Engineer: The target is a DUF427 domain-containing protein from Nitratireductor sp.

Target sequence: MFPETNPAPGFKMHPEHKVETRLYRGKVRVHADGTPVAETQYAVVVEETNHAPVYYIPFDDIDEQLLTPSNHVTRCPFKGKARYWNLKIGEHEIDNAVWAYETPYDEVLELAGLAAFFPNKVAVEVSDG

Starting minibinder: NYRKARLKEFQKAAKELEAALQNGGADLAALVADPNITPEDYKIYKDILSELVKQYNNPKVSDAQKDEIEKNIDELLEIFKKPQ

The two are predicted to dock like this:
């Protein structure tokens, strides 16, 4: 049964905290150890108070053969429960390099089906297309 | 009895986070497992944790809601656990 609403609890206590999403009109490429991992023209960019922009990429545009599941989970009071994947490039494994909000809060429903990458663990290249 | 034990656990975690915030950024850095979380996020997370613990202890909150609150608290607290 799909719940009627799933509001983020964080905004009630912190209405000054902004989380804005928009379709990015350019191209996003992700490489790990020189290996292509993802490429999309359909990213959603998230702009959040006190955060750098984060580009969320459709899973269809990610090389899922490189992803291994992680037991790591966290909760963002504005976006929802995040689950994580490692990247495996040959014998090298990059821990918790990828995250996604599989059931995002109402305010960021656009994040469903998308994943993001840590730019300090992999190369994330953003271009105008 | 189960609820009482979990509440004590949650209250202890909230006190530890509050103490770390009072001691400043060096203690916060030692507490953080997730590099994508800013120091400003910790203040927000402390406020939200405190409210969730209050709701968990509220007798007017249903058992189903308390189960969901417990899950939310556990997932939120994972941010503050040091890596093994």

Analyst: All structures and binding effects here are computed predictions that would need confirming by experiment.

Engineer: The first candidate is I79->T in the binder's helix 4, where the isoleucine rests against the target's T74. What happens?

Analyst: Predicted binding is about the same, so the starting design remains the running best. Threonine also meets T74, which suggests that a smaller, more polar branched side chain can fill this role.

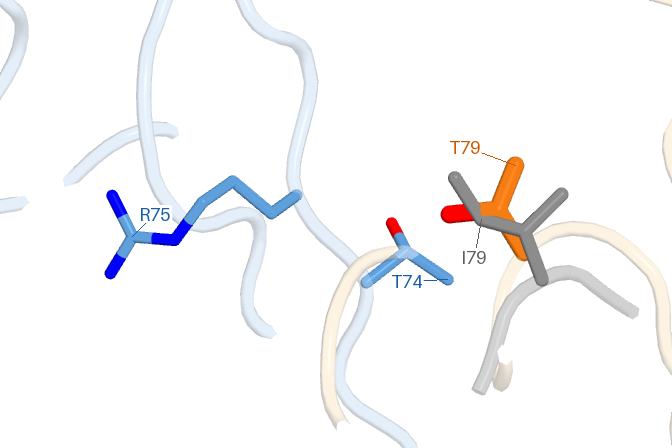
I79->T near target T74 and R75, with the old side chain gray, the new one orange and target residues blue. The close-ups each come from a single predicted structure, whose polar contacts are dashed; the text follows the consensus of the predictions, so the two can differ.

Engineer: What about E51->L + E75->Q? In helix 3, E51 touches target M13, while E75 in helix 4 forms salt bridges with target R75 and K81.

Analyst: The pair is predicted to impair binding and is dropped. The binder cannot be placed reliably, so its new contacts are unknown. Removing the charge that paired with two basic residues is a plausible cause, but this candidate cannot separate the changes.

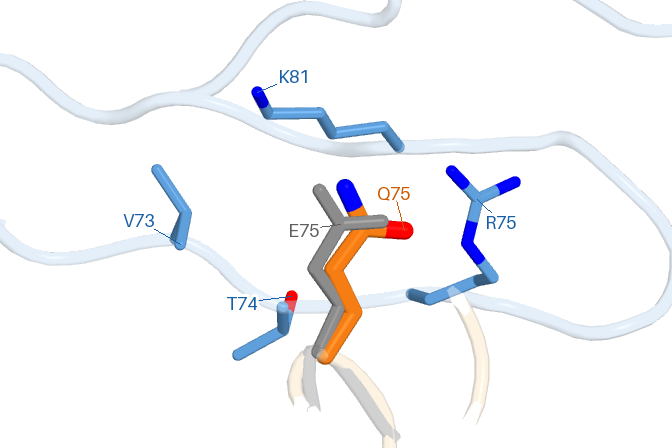
E75->Q laid onto the earlier design's pose, beside target V73, T74, R75 and K81.

Engineer: In the binder's helix 3, E40 lies against target N50. How does E40->Y fare?

Analyst: The modelled interaction gets stronger, making this the running best. Tyrosine keeps the N50 contact, reaches target T49 and hydrogen bonds to target H17, although binder T38 loses touch with target H51. The ring's broad surface and its hydroxyl may outweigh that loss in this design.

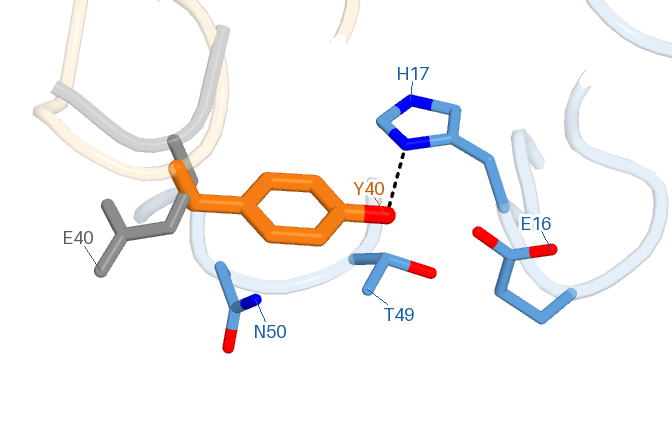
E40->Y with target E16, H17, T49 and N50.

Engineer: Next is A5->E + I48->V. Binder A5, in helix 1, has no consistent target contact, and I48, in helix 3, sits against target P77.

Analyst: The calculation favors the pair, and both changes join Y40 in the running best. E5 also lacks a steady partner, and valine still meets P77. Valine may fit more comfortably, or glutamate may act through overall charge or helix stability, but the contacts don't show which change matters.

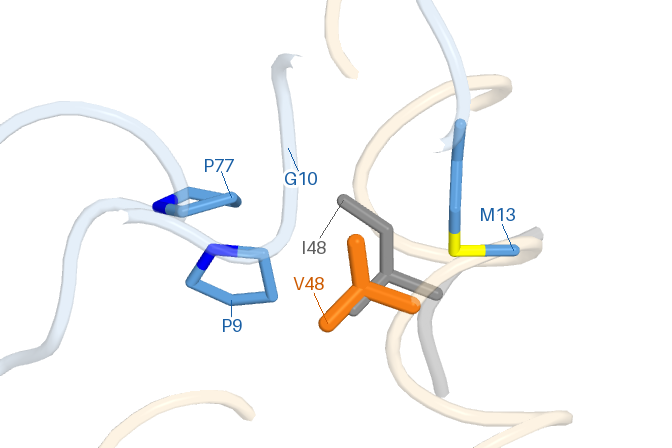
I48->V near target P9, G10, M13 and P77.

Engineer: Binder L76, in helix 4, only grazes target R75. What does L76->Y do?

Analyst: It leaves predicted binding essentially unchanged and isn't kept. Tyrosine lies against target R75 and P77, while binder V48 loses its P77 contact. The larger ring may simply trade one hydrophobic contact for another.

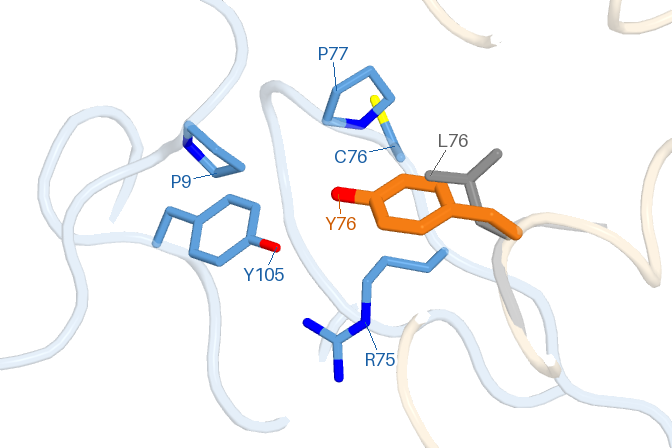
L76->Y among target P9, R75, C76, P77 and Y105.

Engineer: Binder Y40 currently hydrogen bonds to target H17 and touches H17, T49 and N50. What comes of Y40->E?

Analyst: This reversal is predicted to improve binding, so the running best now carries just A5->E + I48->V. Glutamate touches only N50, but binder T38 regains target H51, and binder N36 picks up target W99. The loop holding those two residues may sit better. Since the opposite change was favored earlier, any preference here seems to depend on the surrounding design, or reflects uncertainty in the predictions.

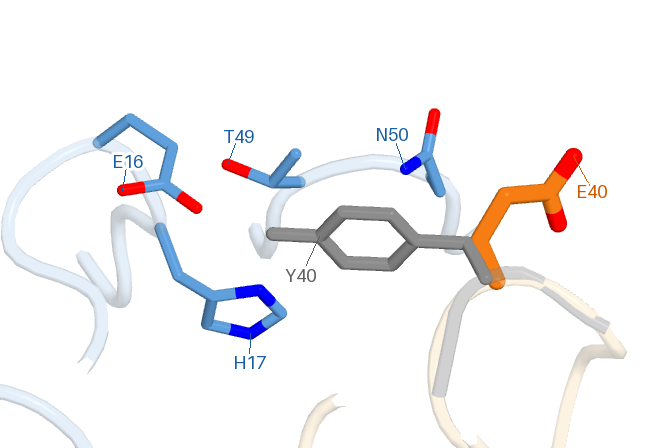
Y40->E beside target E16, H17, T49 and N50.

Engineer: And E75->Q alone? The binder's glutamate lies along target R75 and K81, with a salt bridge and a backbone-to-backbone hydrogen bond to R75.

Analyst: The modelled interaction gets weaker, so E75 stays. Glutamine keeps the backbone bond, adds another hydrogen bond to R75 and touches target V73, T74, R75 and K81, but the salt bridge is gone. Binder P35 and D47 also lose contact with target N120 and H14, respectively. A neutral amide apparently cannot replace the negative charge at this basic patch, even while touching more residues.

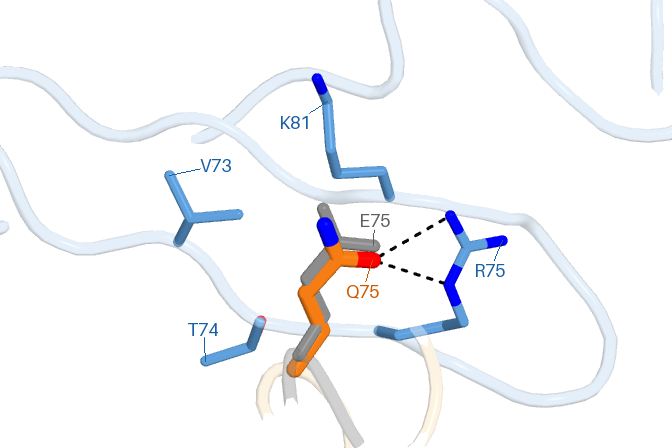
E75->Q with target V73, T74, R75 and K81.

Engineer: E75->D shortens that same side chain, which meets target R75 and K81, and keeps its charge. What is the result?

Analyst: It is strongly disfavored by the calculation, and the running best stands. No dependable bound arrangement emerges to inspect. Aspartate is one methylene shorter, so my inference is that the charge must also be held at the proper distance from the helix.

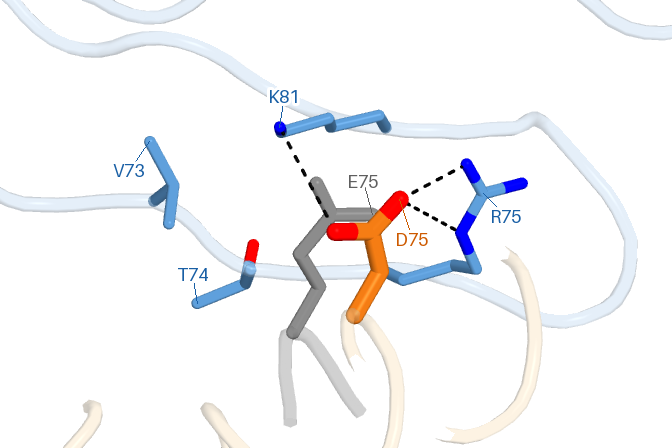
E75->D near target V73, T74, R75 and K81.

Engineer: Binder I44, in helix 3, nestles against target H14, H17 and F78. How about I44->R?

Analyst: That is predicted to impair binding severely and is discarded. Arginine still touches those residues, and adds a salt bridge to target E16 and a hydrogen bond to H17. Binder Y45 gains target F78, while binder E40 loses target N50. These contacts hardly explain so large a drop. Possibly, placing a long, charged group among aromatic rings costs more in lost hydration than the new bonds repay.

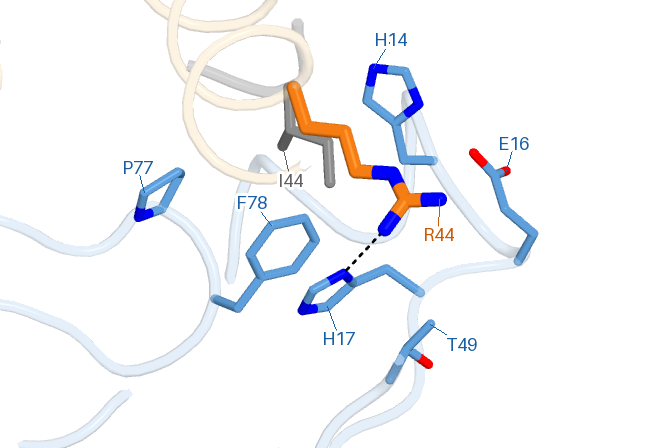
I44->R amid target H14, E16, H17, T49, P77 and F78.

Engineer: Consider D34->L + E78->L. Binder D34, in a loop, contacts target F118, and E78, in helix 4, contacts target H72 and T74.

Analyst: The modelled interaction gets much weaker, and neither change is kept. L34 leaves F118 and only brushes target Y84, L78 shifts to target V73, and binder P83 meets H72. Aspartate may help shape the loop, or leucines may suit these sites poorly, but the loss can't be assigned to either change alone.

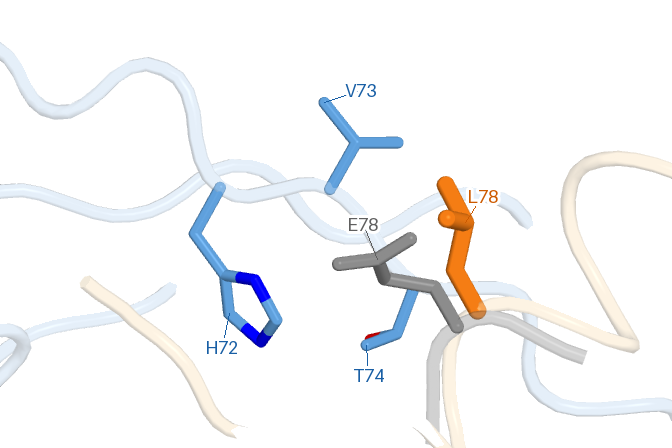
E78->L beside target H72, V73 and T74.

Engineer: What about E75->D + E78->K? Binder E75 engages target R75 and K81, and E78 rests on target H72 and T74.

Analyst: The calculation heavily disfavors this candidate, so both glutamates stay. Its placement is too uncertain to read contacts from. E75->D alone already causes a large predicted loss, so this says little about lysine at position 78.

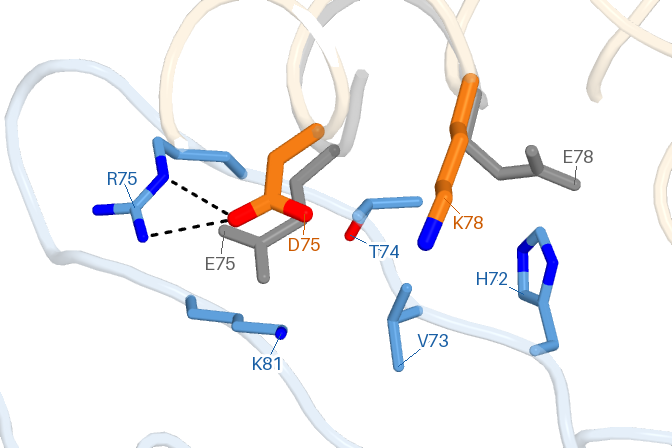
E75->D + E78->K with target H72, V73, T74, R75 and K81.

Engineer: Binder I79 still leans on target T74. What happens with I79->G?

Analyst: Removing the side chain is predicted to improve binding, and G79 joins E5 and V48 in the running best. Glycine scarcely reaches T74, and binder P35 loses target N120, so the contacts offer no direct explanation. Glycine usually destabilizes a helix, but here less bulk may let helix 4 settle against the target's strand.

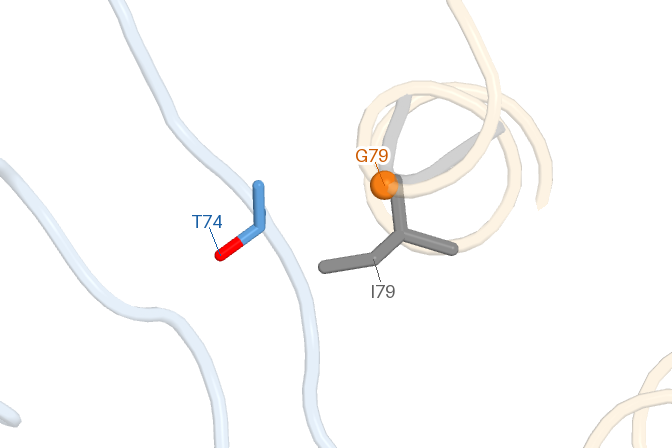
I79->G next to target T74.

Engineer: With G79 in place, binder E75 still touches target K81 and has its salt bridge and backbone bond to target R75. How does E75->D fare here?

Analyst: The modelled interaction becomes far weaker, and the change is rejected. This time the contacts can be read: aspartate keeps the salt bridge and backbone bond to R75 but no longer touches K81. Glutamine had the length without the charge, and aspartate has the charge without the length, so the site appears to need both.

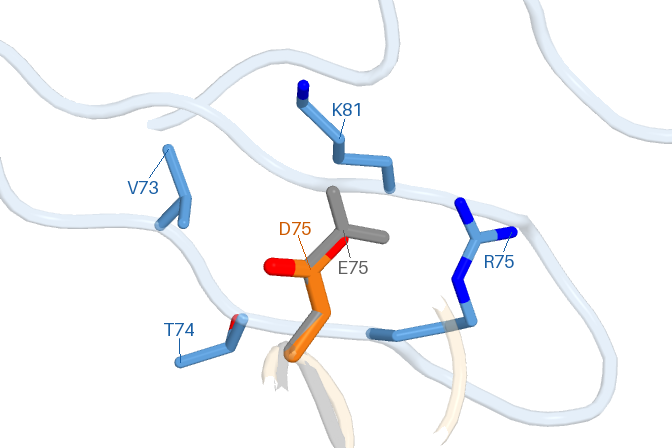
E75->D alongside target V73, T74, R75 and K81.

Engineer: Binder E40 touches target N50 in this running best too. What does E40->Y give now?

Analyst: The calculation has no clear preference, so E40 stays. Tyrosine contacts only N50, without its earlier hydrogen bond to target H17. That could explain the lack of gain, although glutamate was once favored even over a tyrosine making that bond. Neither residue has a consistent advantage.

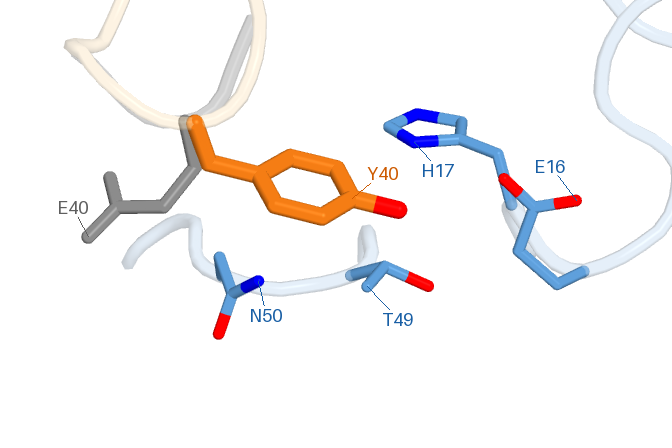
E40->Y near target E16, H17, T49 and N50.

Engineer: Binder K82 sits in the loop after helix 4, with no lasting target contact. What about K82->Q?

Analyst: Predicted binding holds about level, and the running best is unchanged. Glutamine finds no regular partner either, so the charge at this position probably matters little to the interface.

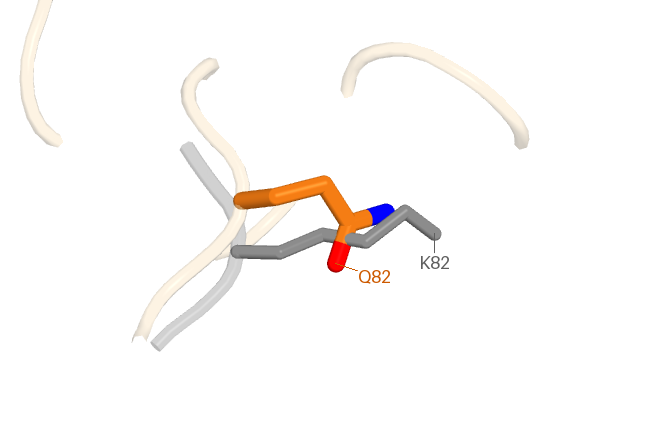
K82->Q, with no target residue close enough to be drawn.

Engineer: Next is G79->Q, where the binder's glycine makes only glancing contact with target T74.

Analyst: It is predicted to impair binding, so G79 remains. Glutamine lies against T74 and hydrogen bonds to the backbone of target R75, yet brings no net benefit. Threonine was comparable to isoleucine, and glycine is favored over both isoleucine and glutamine. Leaving this space empty may therefore be worth more than the contacts a side chain makes in it.

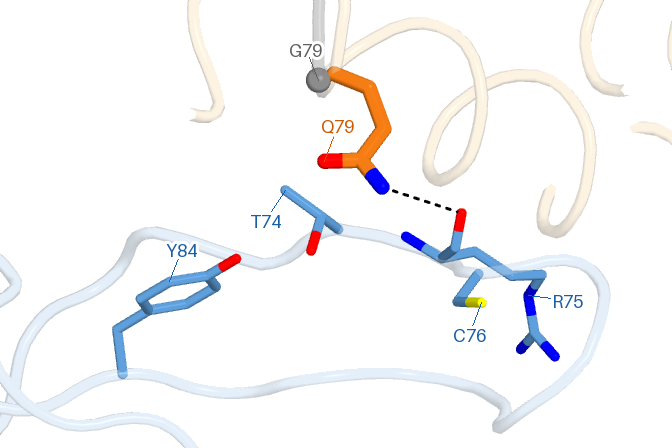
G79->Q with target T74, R75, C76 and Y84.

Engineer: Binder E78 now lies across target H72, V73 and T74. What does E78->A do?

Analyst: The modelled interaction is about as strong as before, and the change isn't adopted. Alanine keeps only the T74 contact, which suggests that glutamate's charge and wider reach contribute little here.

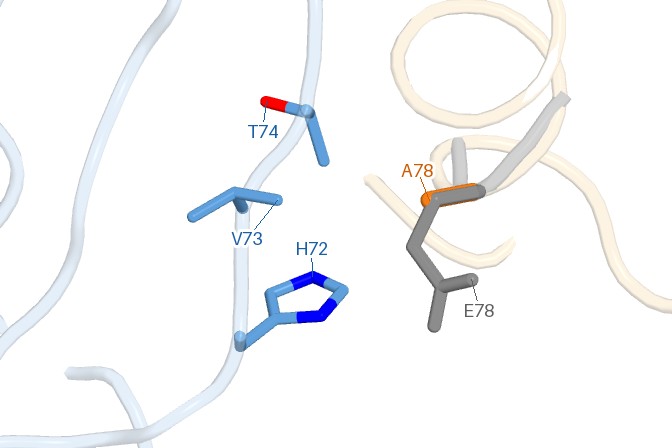
E78->A beside target H72, V73 and T74.

Engineer: And E78->T, replacing the same glutamate against target H72, V73 and T74?

Analyst: It is neither favored nor disfavored by the calculation, so E78 stays. Threonine exchanges those contacts for a hydrogen bond to the backbone of V73. The position seems to accept quite different side chains.

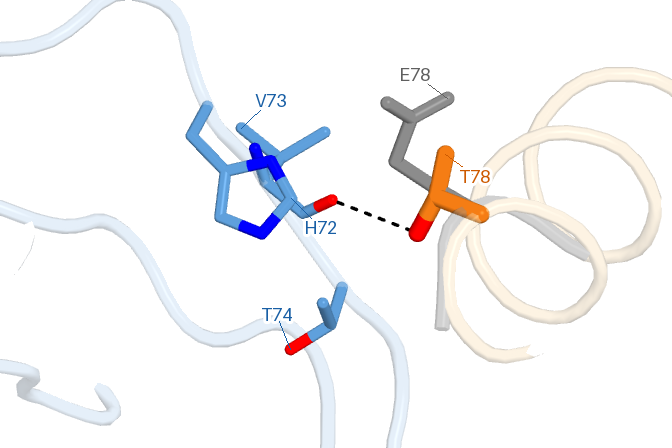
E78->T near target H72, V73 and T74.

Engineer: How does E40->Y + E75->D fare? Binder E40 meets target N50, while E75 pairs with target R75 and touches K81.

Analyst: Together they are predicted to impair binding greatly, and neither is carried forward. The model gives no trustworthy placement for the binder. Aspartate is the likely cause, since in this same running best E75->D alone is strongly disfavored and E40->Y alone is neutral.

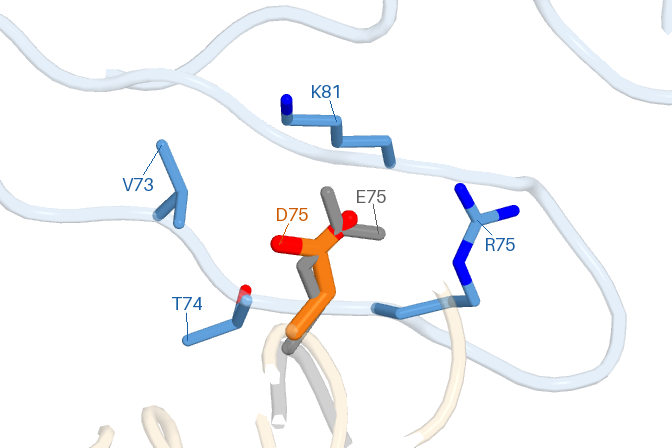
E75->D shown with target V73, T74, R75 and K81.

Engineer: Which design comes out best overall?

Analyst: The one carrying A5->E + I48->V + I79->G, with its original E40 restored. It is predicted to bind far better than the starting design, and its interface is modelled with confidence.

Final sequence: NYRKERLKEFQKAAKELEAALQNGGADLAALVADPNITPEDYKIYKDVLSELVKQYNNPKVSDAQKDEIEKNIDELLEGFKKPQ

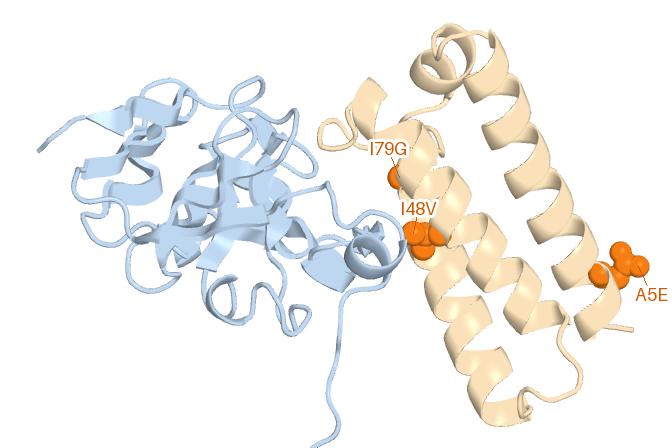
The whole final complex, with the target pale blue, the binder pale orange and the side chains that differ from the start as orange spheres.

Engineer: So what does this target want from a binder?

Analyst: The predictions most clearly favor glutamate at binder position 75, facing target R75 and K81, where charge and length both seem necessary. At position 44, they strongly favor hydrophobic isoleucine over arginine against target H14, H17 and F78. They also favor glycine at position 79, beside target T74. Valine at 48, against target P9 and P77, is favored in combination with E5, though their separate effects are unknown.

The rest of the modelled interface includes binder P35 and N36 on target F118, T38 and D41 on target H51, Y45 on target P77, D47 and E51 on target M13, and hydrogen bonds from binder D47 and N72 to target H14 and R75, respectively. None of these is changed alone, so their individual importance is unsettled.

There is latitude for glutamate or tyrosine at binder position 40, leucine or tyrosine at 76, glutamate, alanine or threonine at 78, and lysine or glutamine at 82. The predictions argue against shortening or neutralizing E75, placing arginine at 44 or glutamine at 79, and combining leucines at 34 and 78. Several disfavored candidates gain a hydrogen bond or salt bridge, so a side chain's fit to its surroundings appears to count for more than an added contact.